Q: The target is cytochrome c oxidase assembly factor 6: MGLLSSLGLSSPAPAPPKTTAPDRTTRAKCWESRDLFFTCLDNNQILDSIKDANLAGKKCGSQLKAFERDCASSWVEYFKKRRVQEHKKAQLLAQMEAEGGQQLTAISSEPVSK

The starting minibinder is: DYDEDEAWDEIEQLYFLAQSLILNVQGGKQDPFRLNFSLNELEAELQQYEEEDEEEDEEDPERRRARRRILRKIRRLIRRLRRLARRRMRRRQ

What does the site look like?

A: The target's helices supply Arg24, Arg27, Trp31, Arg34, Ser73, Ser74, Trp75, Glu77, Tyr78, Phe79, Lys81 and Arg82. Its loops add Thr19, Ala21, Pro22, Asp23 and Ala72. All structures and binding effects here are predicted, not measured. The starting binder is the first working design, and it has no reliable pose.

Q: What does E10D+E41M+E45L, replacing three helical binder glutamates with no known contacts, do to affinity?

A: It reduces predicted affinity. Two charges give way to hydrophobic side chains, but no dependable pose emerges to explain the loss.

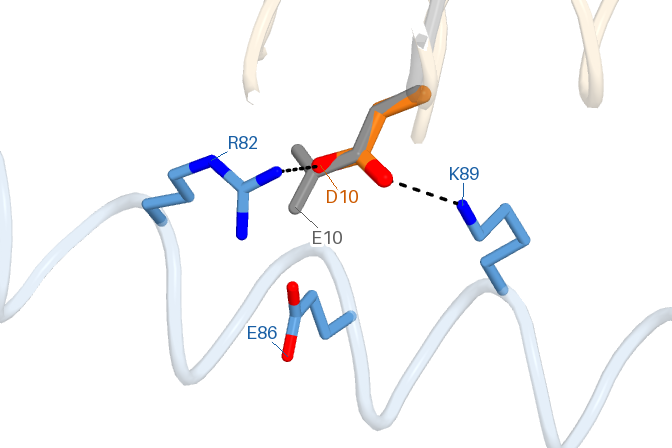
E10D near target Arg82, Glu86 and Lys89, with the old binder overlaid on the new pose; close-ups show old side chains gray, new ones orange and target residues blue. Each close-up shows one of several predicted models, with close polar atoms joined by dashes; some don't hold up in repeat predictions, and the text doesn't count them.

Q: Is Q48D+E50V, in the binder's second helix, bad news for binding?

A: Yes, predicted binding suffers. Neither position has trustworthy contacts before or after.

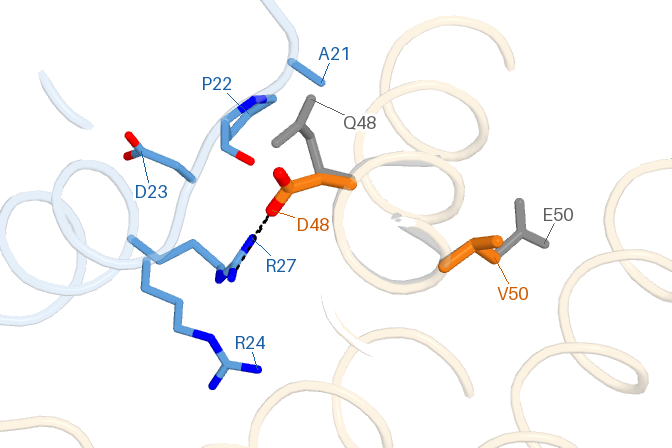
Q48D+E50V near target Ala21, Pro22, Asp23, Arg24 and Arg27, with the old binder overlaid.

Q: Does E41L+Q47D, which moves a negative charge along that helix, improve binding?

A: No, computed binding is worse, and the placement stays too uncertain to say why.

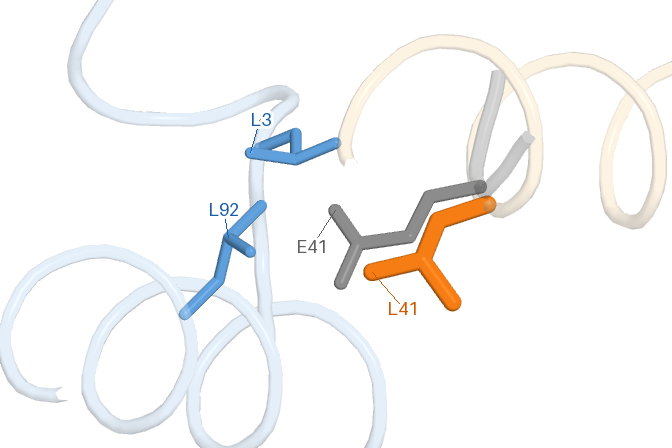
E41L near target Leu3 and Leu92, with the old binder overlaid.

Q: What does Q47H+E52M do, again in the second helix?

A: It lowers predicted affinity. The binder loses an acid and still finds no settled position.

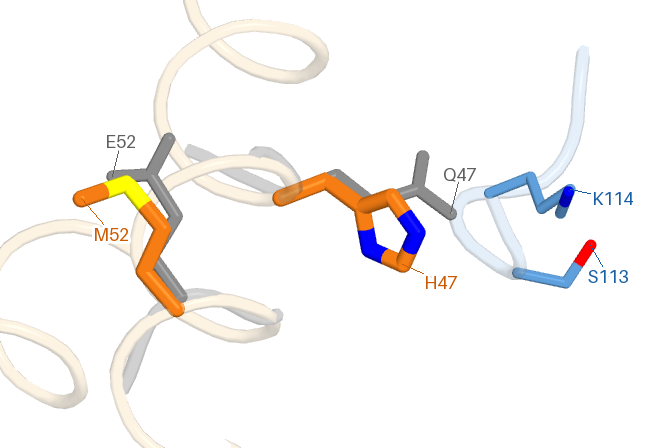
Q47H+E52M near target Ser113 and Lys114, with the old binder overlaid.

Q: Is S38V+E41K+E52D, which includes a charge reversal, bad news?

A: Yes, modelled binding weakens, with no reliable contacts to interpret. The starting sequence remains the working design.

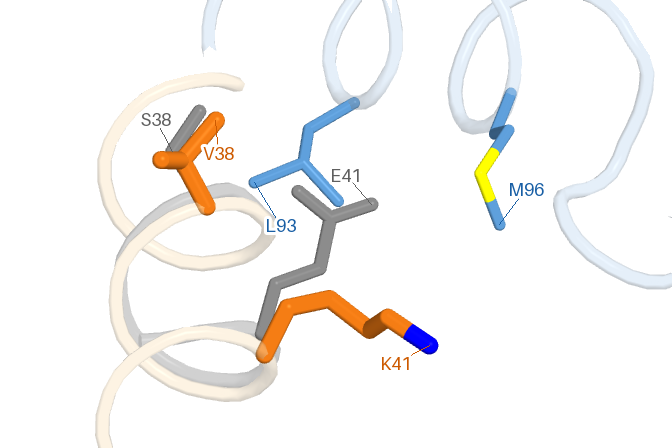
S38V and E41K near target Leu93 and Met96, with the old binder overlaid.

Q: Does E10D+L17H+F37I improve binding? These span the binder's first two helices and have no established contacts.

A: Yes, predicted binding improves, and a pose takes shape. Binder Asp10 forms a salt bridge with target Arg27 and a hydrogen bond to Trp31. Binder His17 hydrogen-bonds to the target's Ser74 backbone and rests against Ser74, Trp75 and Tyr78, while binder Ile37 grazes Ser73. Histidine can both pack and hydrogen-bond, which may suit this spot, but no substitution is tested alone. All three enter the working design.

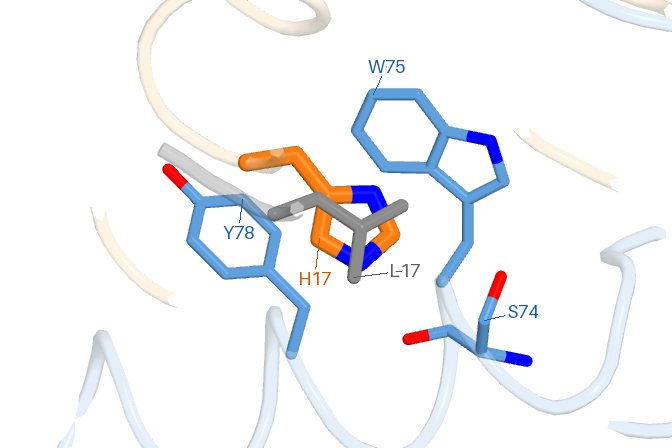
L17H beside target Ser74, Trp75 and Tyr78.

Q: What does K29E+E41A do? Binder Lys29 sits in a loop without lasting contacts. Binder Glu41 lies against target Ala72 and hydrogen-bonds to Ser73 and Ser74, including the latter's backbone.

A: It sharply reduces predicted affinity, and the pose becomes unreliable. Alanine's methyl group cannot make those hydrogen bonds, a likely cause, though the loop changes too.

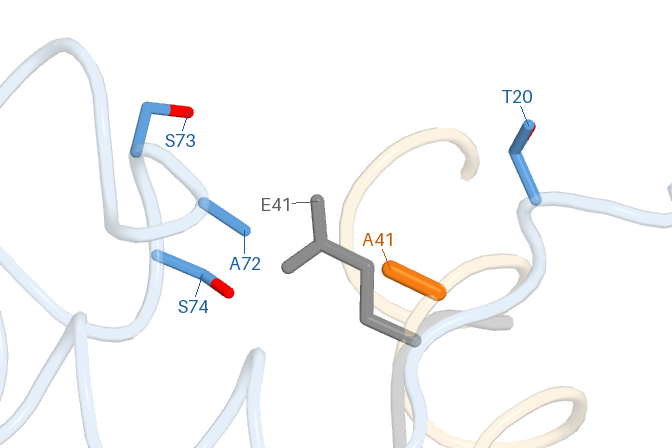
E41A beside target Thr20, Ala72, Ser73 and Ser74.

Q: Is K29Y+E41R+A44N bad news? It changes the same two positions plus binder Ala44, which touches target Ala21.

A: Yes, predicted binding falls steeply and no clear pose survives. Arginine donates hydrogen bonds where glutamate accepts them, and asparagine may crowd target Ala21.

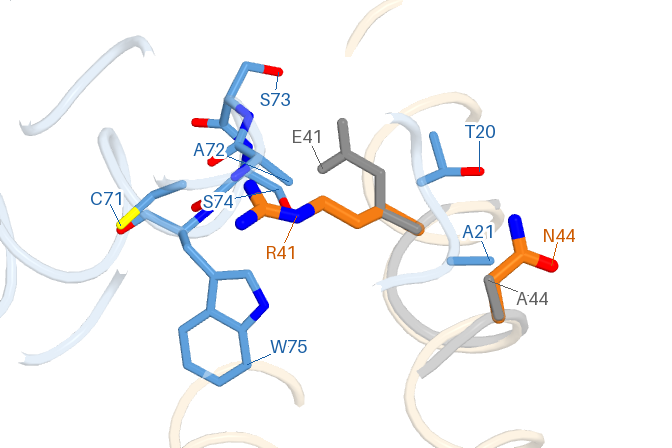
E41R and A44N overlaid on the earlier pose, near target Ala21, Ala72, Ser73 and Ser74.

Q: Does L14Y+E41K improve binding? Binder Leu14 leans on target Trp75, and Glu41 holds the two serines.

A: No, computed binding is much worse, with no dependable pose. Lysine cannot stand in as an acceptor, and tyrosine may be too bulky beside target Trp75.

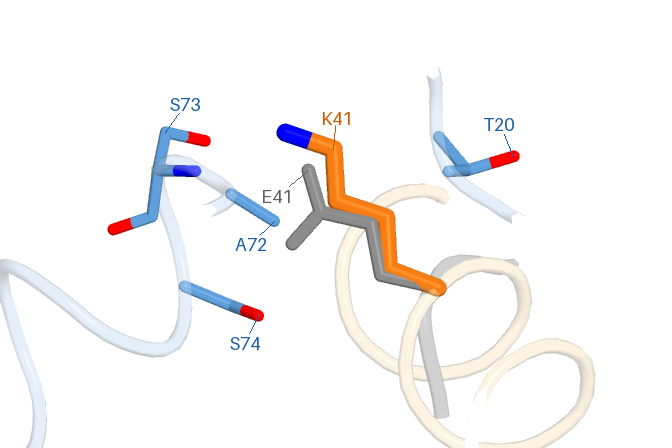
E41K overlaid on the earlier pose, near target Thr20, Ala72, Ser73 and Ser74.

Q: What about affinity with E41W+Y49W+E52Q? Besides Glu41, this replaces binder Tyr49, which packs and hydrogen-bonds with target Arg27, and binder Glu52, which forms salt bridges to Arg24 and Arg27.

A: Predicted affinity drops heavily, and the placement turns uncertain. Losing two well-paired acids probably hurts, as may the added bulk. Every replacement of Glu41 so far accompanies a loss, though always alongside other substitutions.

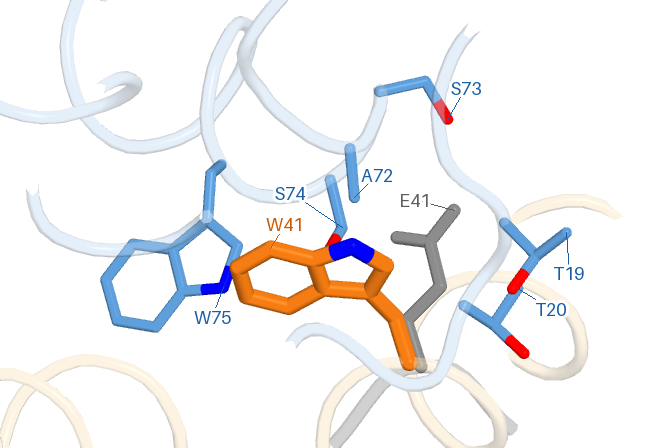
E41W overlaid on the earlier pose, near target Ala72, Ser73, Ser74 and Trp75.

Q: Is Q13N+K29A+S38D bad news? Binder Gln13 lies against target Trp31 and Trp75 and hydrogen-bonds to Arg82. Lys29 has no regular partner, and binder Ser38 brushes target Ser74.

A: Yes, modelled binding suffers and the pose is no longer trustworthy. Asparagine may be too short to cover the tryptophans, but the other substitutions could contribute.

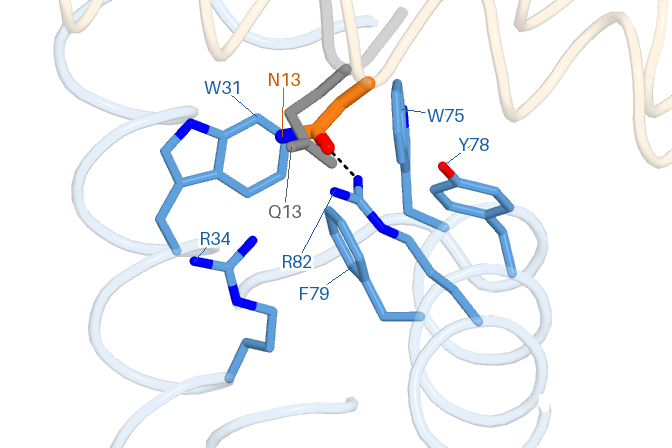
Q13N among target Trp31, Arg34, Trp75, Tyr78, Phe79 and Arg82.

Q: Does Q48D alone improve binding? Binder Gln48 rests on target Asp23.

A: No, it makes predicted binding worse and unsettles the pose. A neutral amide becomes an acid beside another acid, so repulsion is a plausible reason.

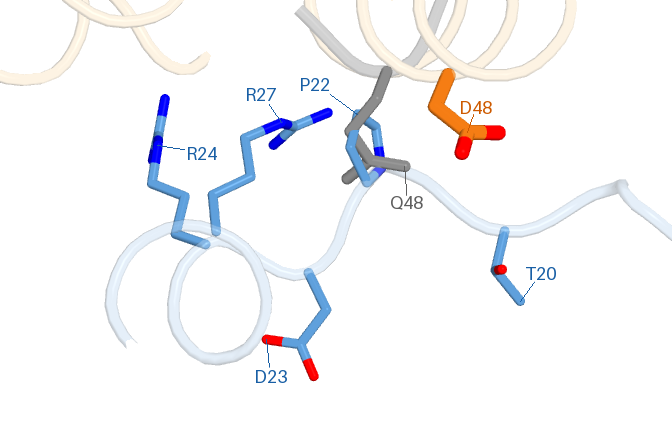
Q48D near target Pro22, Asp23, Arg24 and Arg27.

Q: What does F16N do to affinity? Binder Phe16, in the first helix, only skims target Tyr78.

A: It leaves predicted affinity about the same. The pose shifts, yet Asn16 skims the same tyrosine, suggesting the ring adds little. The working design keeps Phe16.

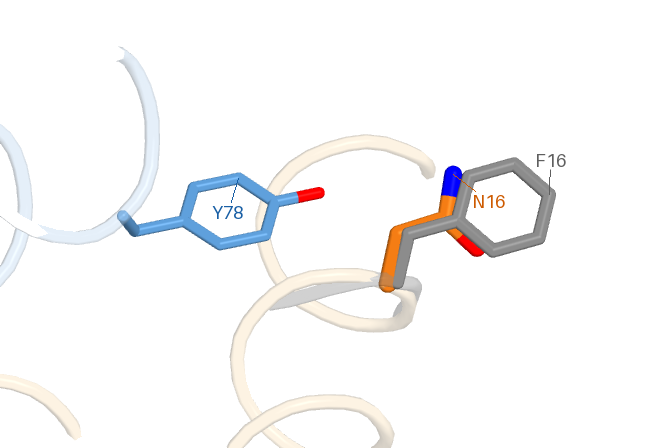
F16N beside target Tyr78.

Q: Is L14Q+N24D bad news? Binder Leu14 contacts target Trp75, and binder Asn24 just reaches target Lys81.

A: Yes, computed binding declines, leaving no firm pose. Polar glutamine is probably a poorer partner for the tryptophan ring, and any attraction between the new aspartate and target Lys81 does not compensate.

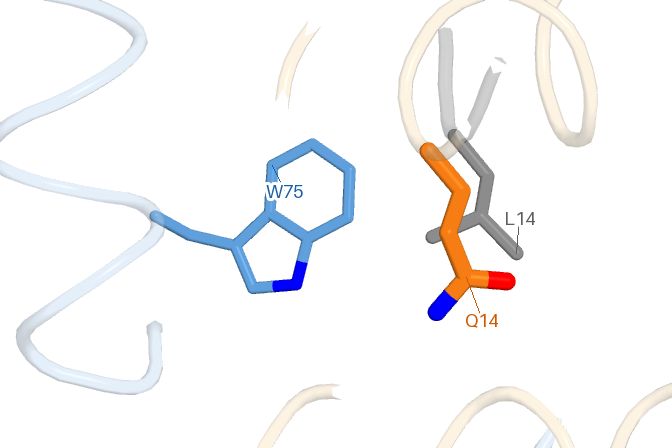
L14Q beside target Trp75.

Q: Does E45D+Y49F improve binding? Binder Glu45 packs against target Pro22 and Trp75 and hydrogen-bonds to Trp75. Binder Tyr49 has its packing and hydrogen bond with target Arg27.

A: Yes, predicted binding improves greatly. Asp45 retains only the hydrogen bond, and Phe49 only the packing. Elsewhere, binder Gln13 gains a hydrogen bond to target Arg34, binder Gln48 reaches Ala21, and binder Glu52 settles against Arg24. The trimmed side chains may let the helices seat better, though their separate effects are unknown. Both join the working design.

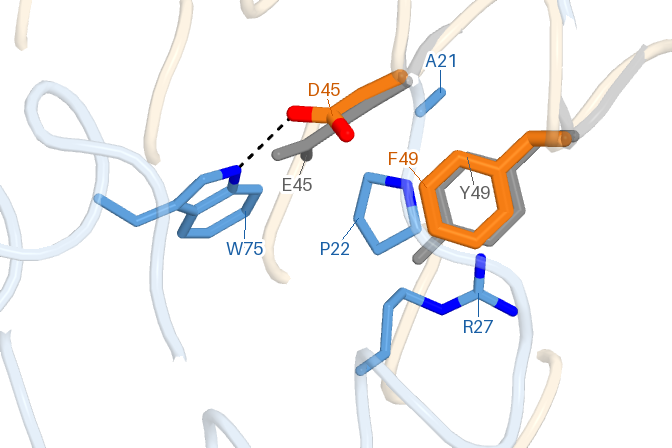
E45D+Y49F near target Ala21, Pro22, Arg27 and Trp75, with the old binder overlaid.

Q: What does Q13S+S20E+R34K do? Binder Gln13 now touches target Trp31, Trp75 and Phe79 and hydrogen-bonds to target Arg34. Binder Ser20 meets Tyr78, and the binder's own Arg34 forms a salt bridge with target Glu77.

A: It greatly reduces predicted affinity. Ser13 keeps only Trp75, Lys34 loses the salt bridge and hardly reaches Glu77, and Glu20 still meets Tyr78. Binder Gln48 also leaves target Ala21. Thinner aromatic packing and the broken charge pair probably both matter.

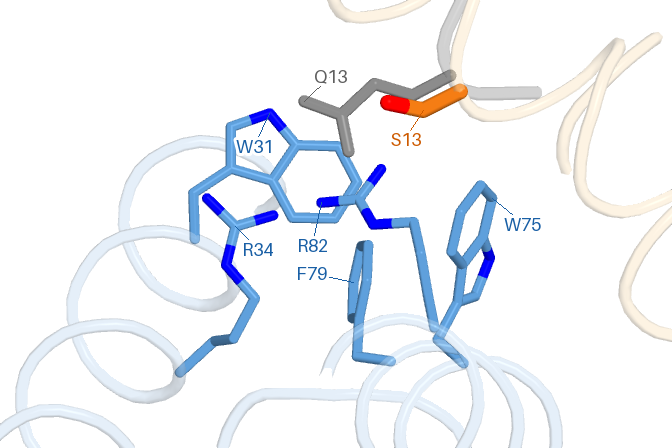
Q13S among target Trp31, Arg34, Trp75, Phe79 and Arg82.

Q: Is S38P+R86M bad news? Binder Ser38 lightly touches target Ser74, and binder Arg86, in the third helix, makes no consistent contact.

A: Yes, modelled binding is far weaker and the pose becomes doubtful. Such sparse contacts don't explain it, but proline may distort the helix carrying binder Glu41.

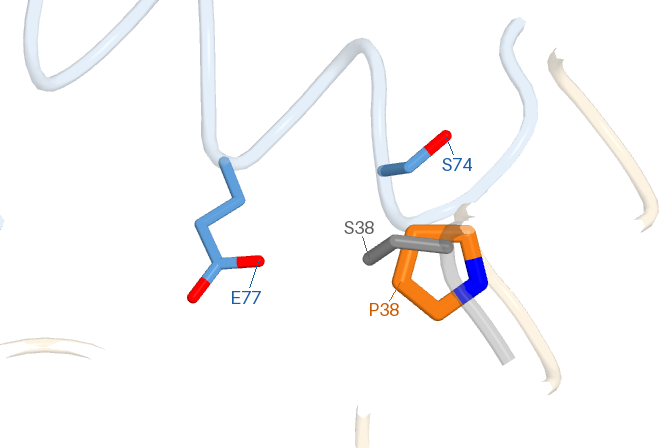
S38P overlaid on the earlier pose, near target Ser74 and Glu77.

Q: Does Q13L improve binding? Binder Gln13 has its three aromatic neighbors and its hydrogen bond to target Arg34.

A: Yes, predicted binding improves. Leu13 gives up the hydrogen bond but still packs against target Trp31, Trp75 and Phe79. This patch seems to reward nonpolar bulk, consistent with the losses in designs carrying the smaller, polar asparagine or serine. Leucine is carried forward.

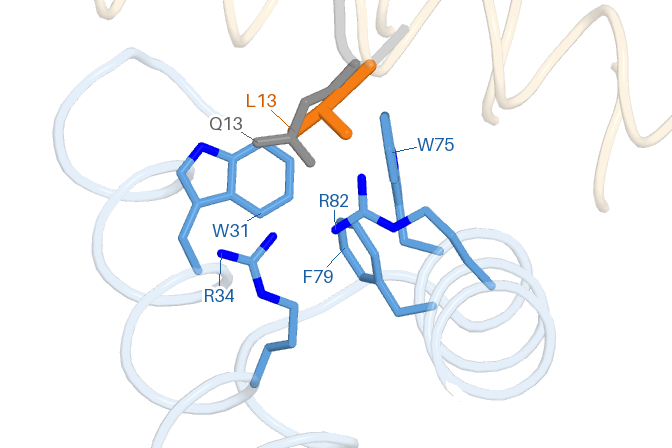
Q13L among target Trp31, Arg34, Trp75, Phe79 and Arg82.

Q: Which design is best overall?

A: The one carrying E10D+Q13L+L17H+F37I+E45D+Y49F. It is predicted to bind far better than the start, with a confidently modelled interface: DYDEDEAWDDIELLYFHAQSLILNVQGGKQDPFRLNISLNELEADLQQFEEEDEEEDEEDPERRRARRRILRKIRRLIRRLRRLARRRMRRRQ

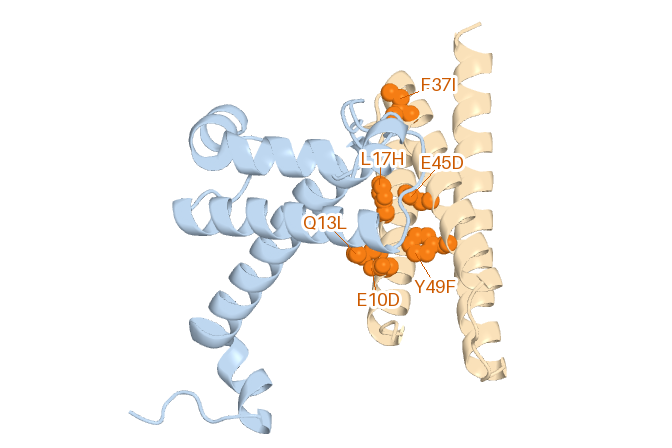
The final complex, with the target pale blue, the binder pale orange and side chains that differ from the start as orange spheres.

Q: What does this target want from a binder?

A: The predictions favor nonpolar packing surrounded by well-placed polar groups. On the binder's first helix, that means leucines at 13 and 14 against the aromatic patch around target Trp75, and histidine at 17 reaching the Ser74 backbone. On the second, they favor Glu41 for the target's serines, Asp45 for Trp75, neutral Gln48 beside Asp23, and Phe49 against Arg27.

Charges pair across the interface: binder Asp10, Glu52 and Glu56 meet the target's Arg24 and Arg27 between them, and binder Arg34 meets target Glu77.

The predictions argue against an acid at binder position 48. Less certainly, since these come from combined substitutions, they discourage replacing Glu41 or Leu14, small polar residues at 13, lysine at 34 and proline in the second helix.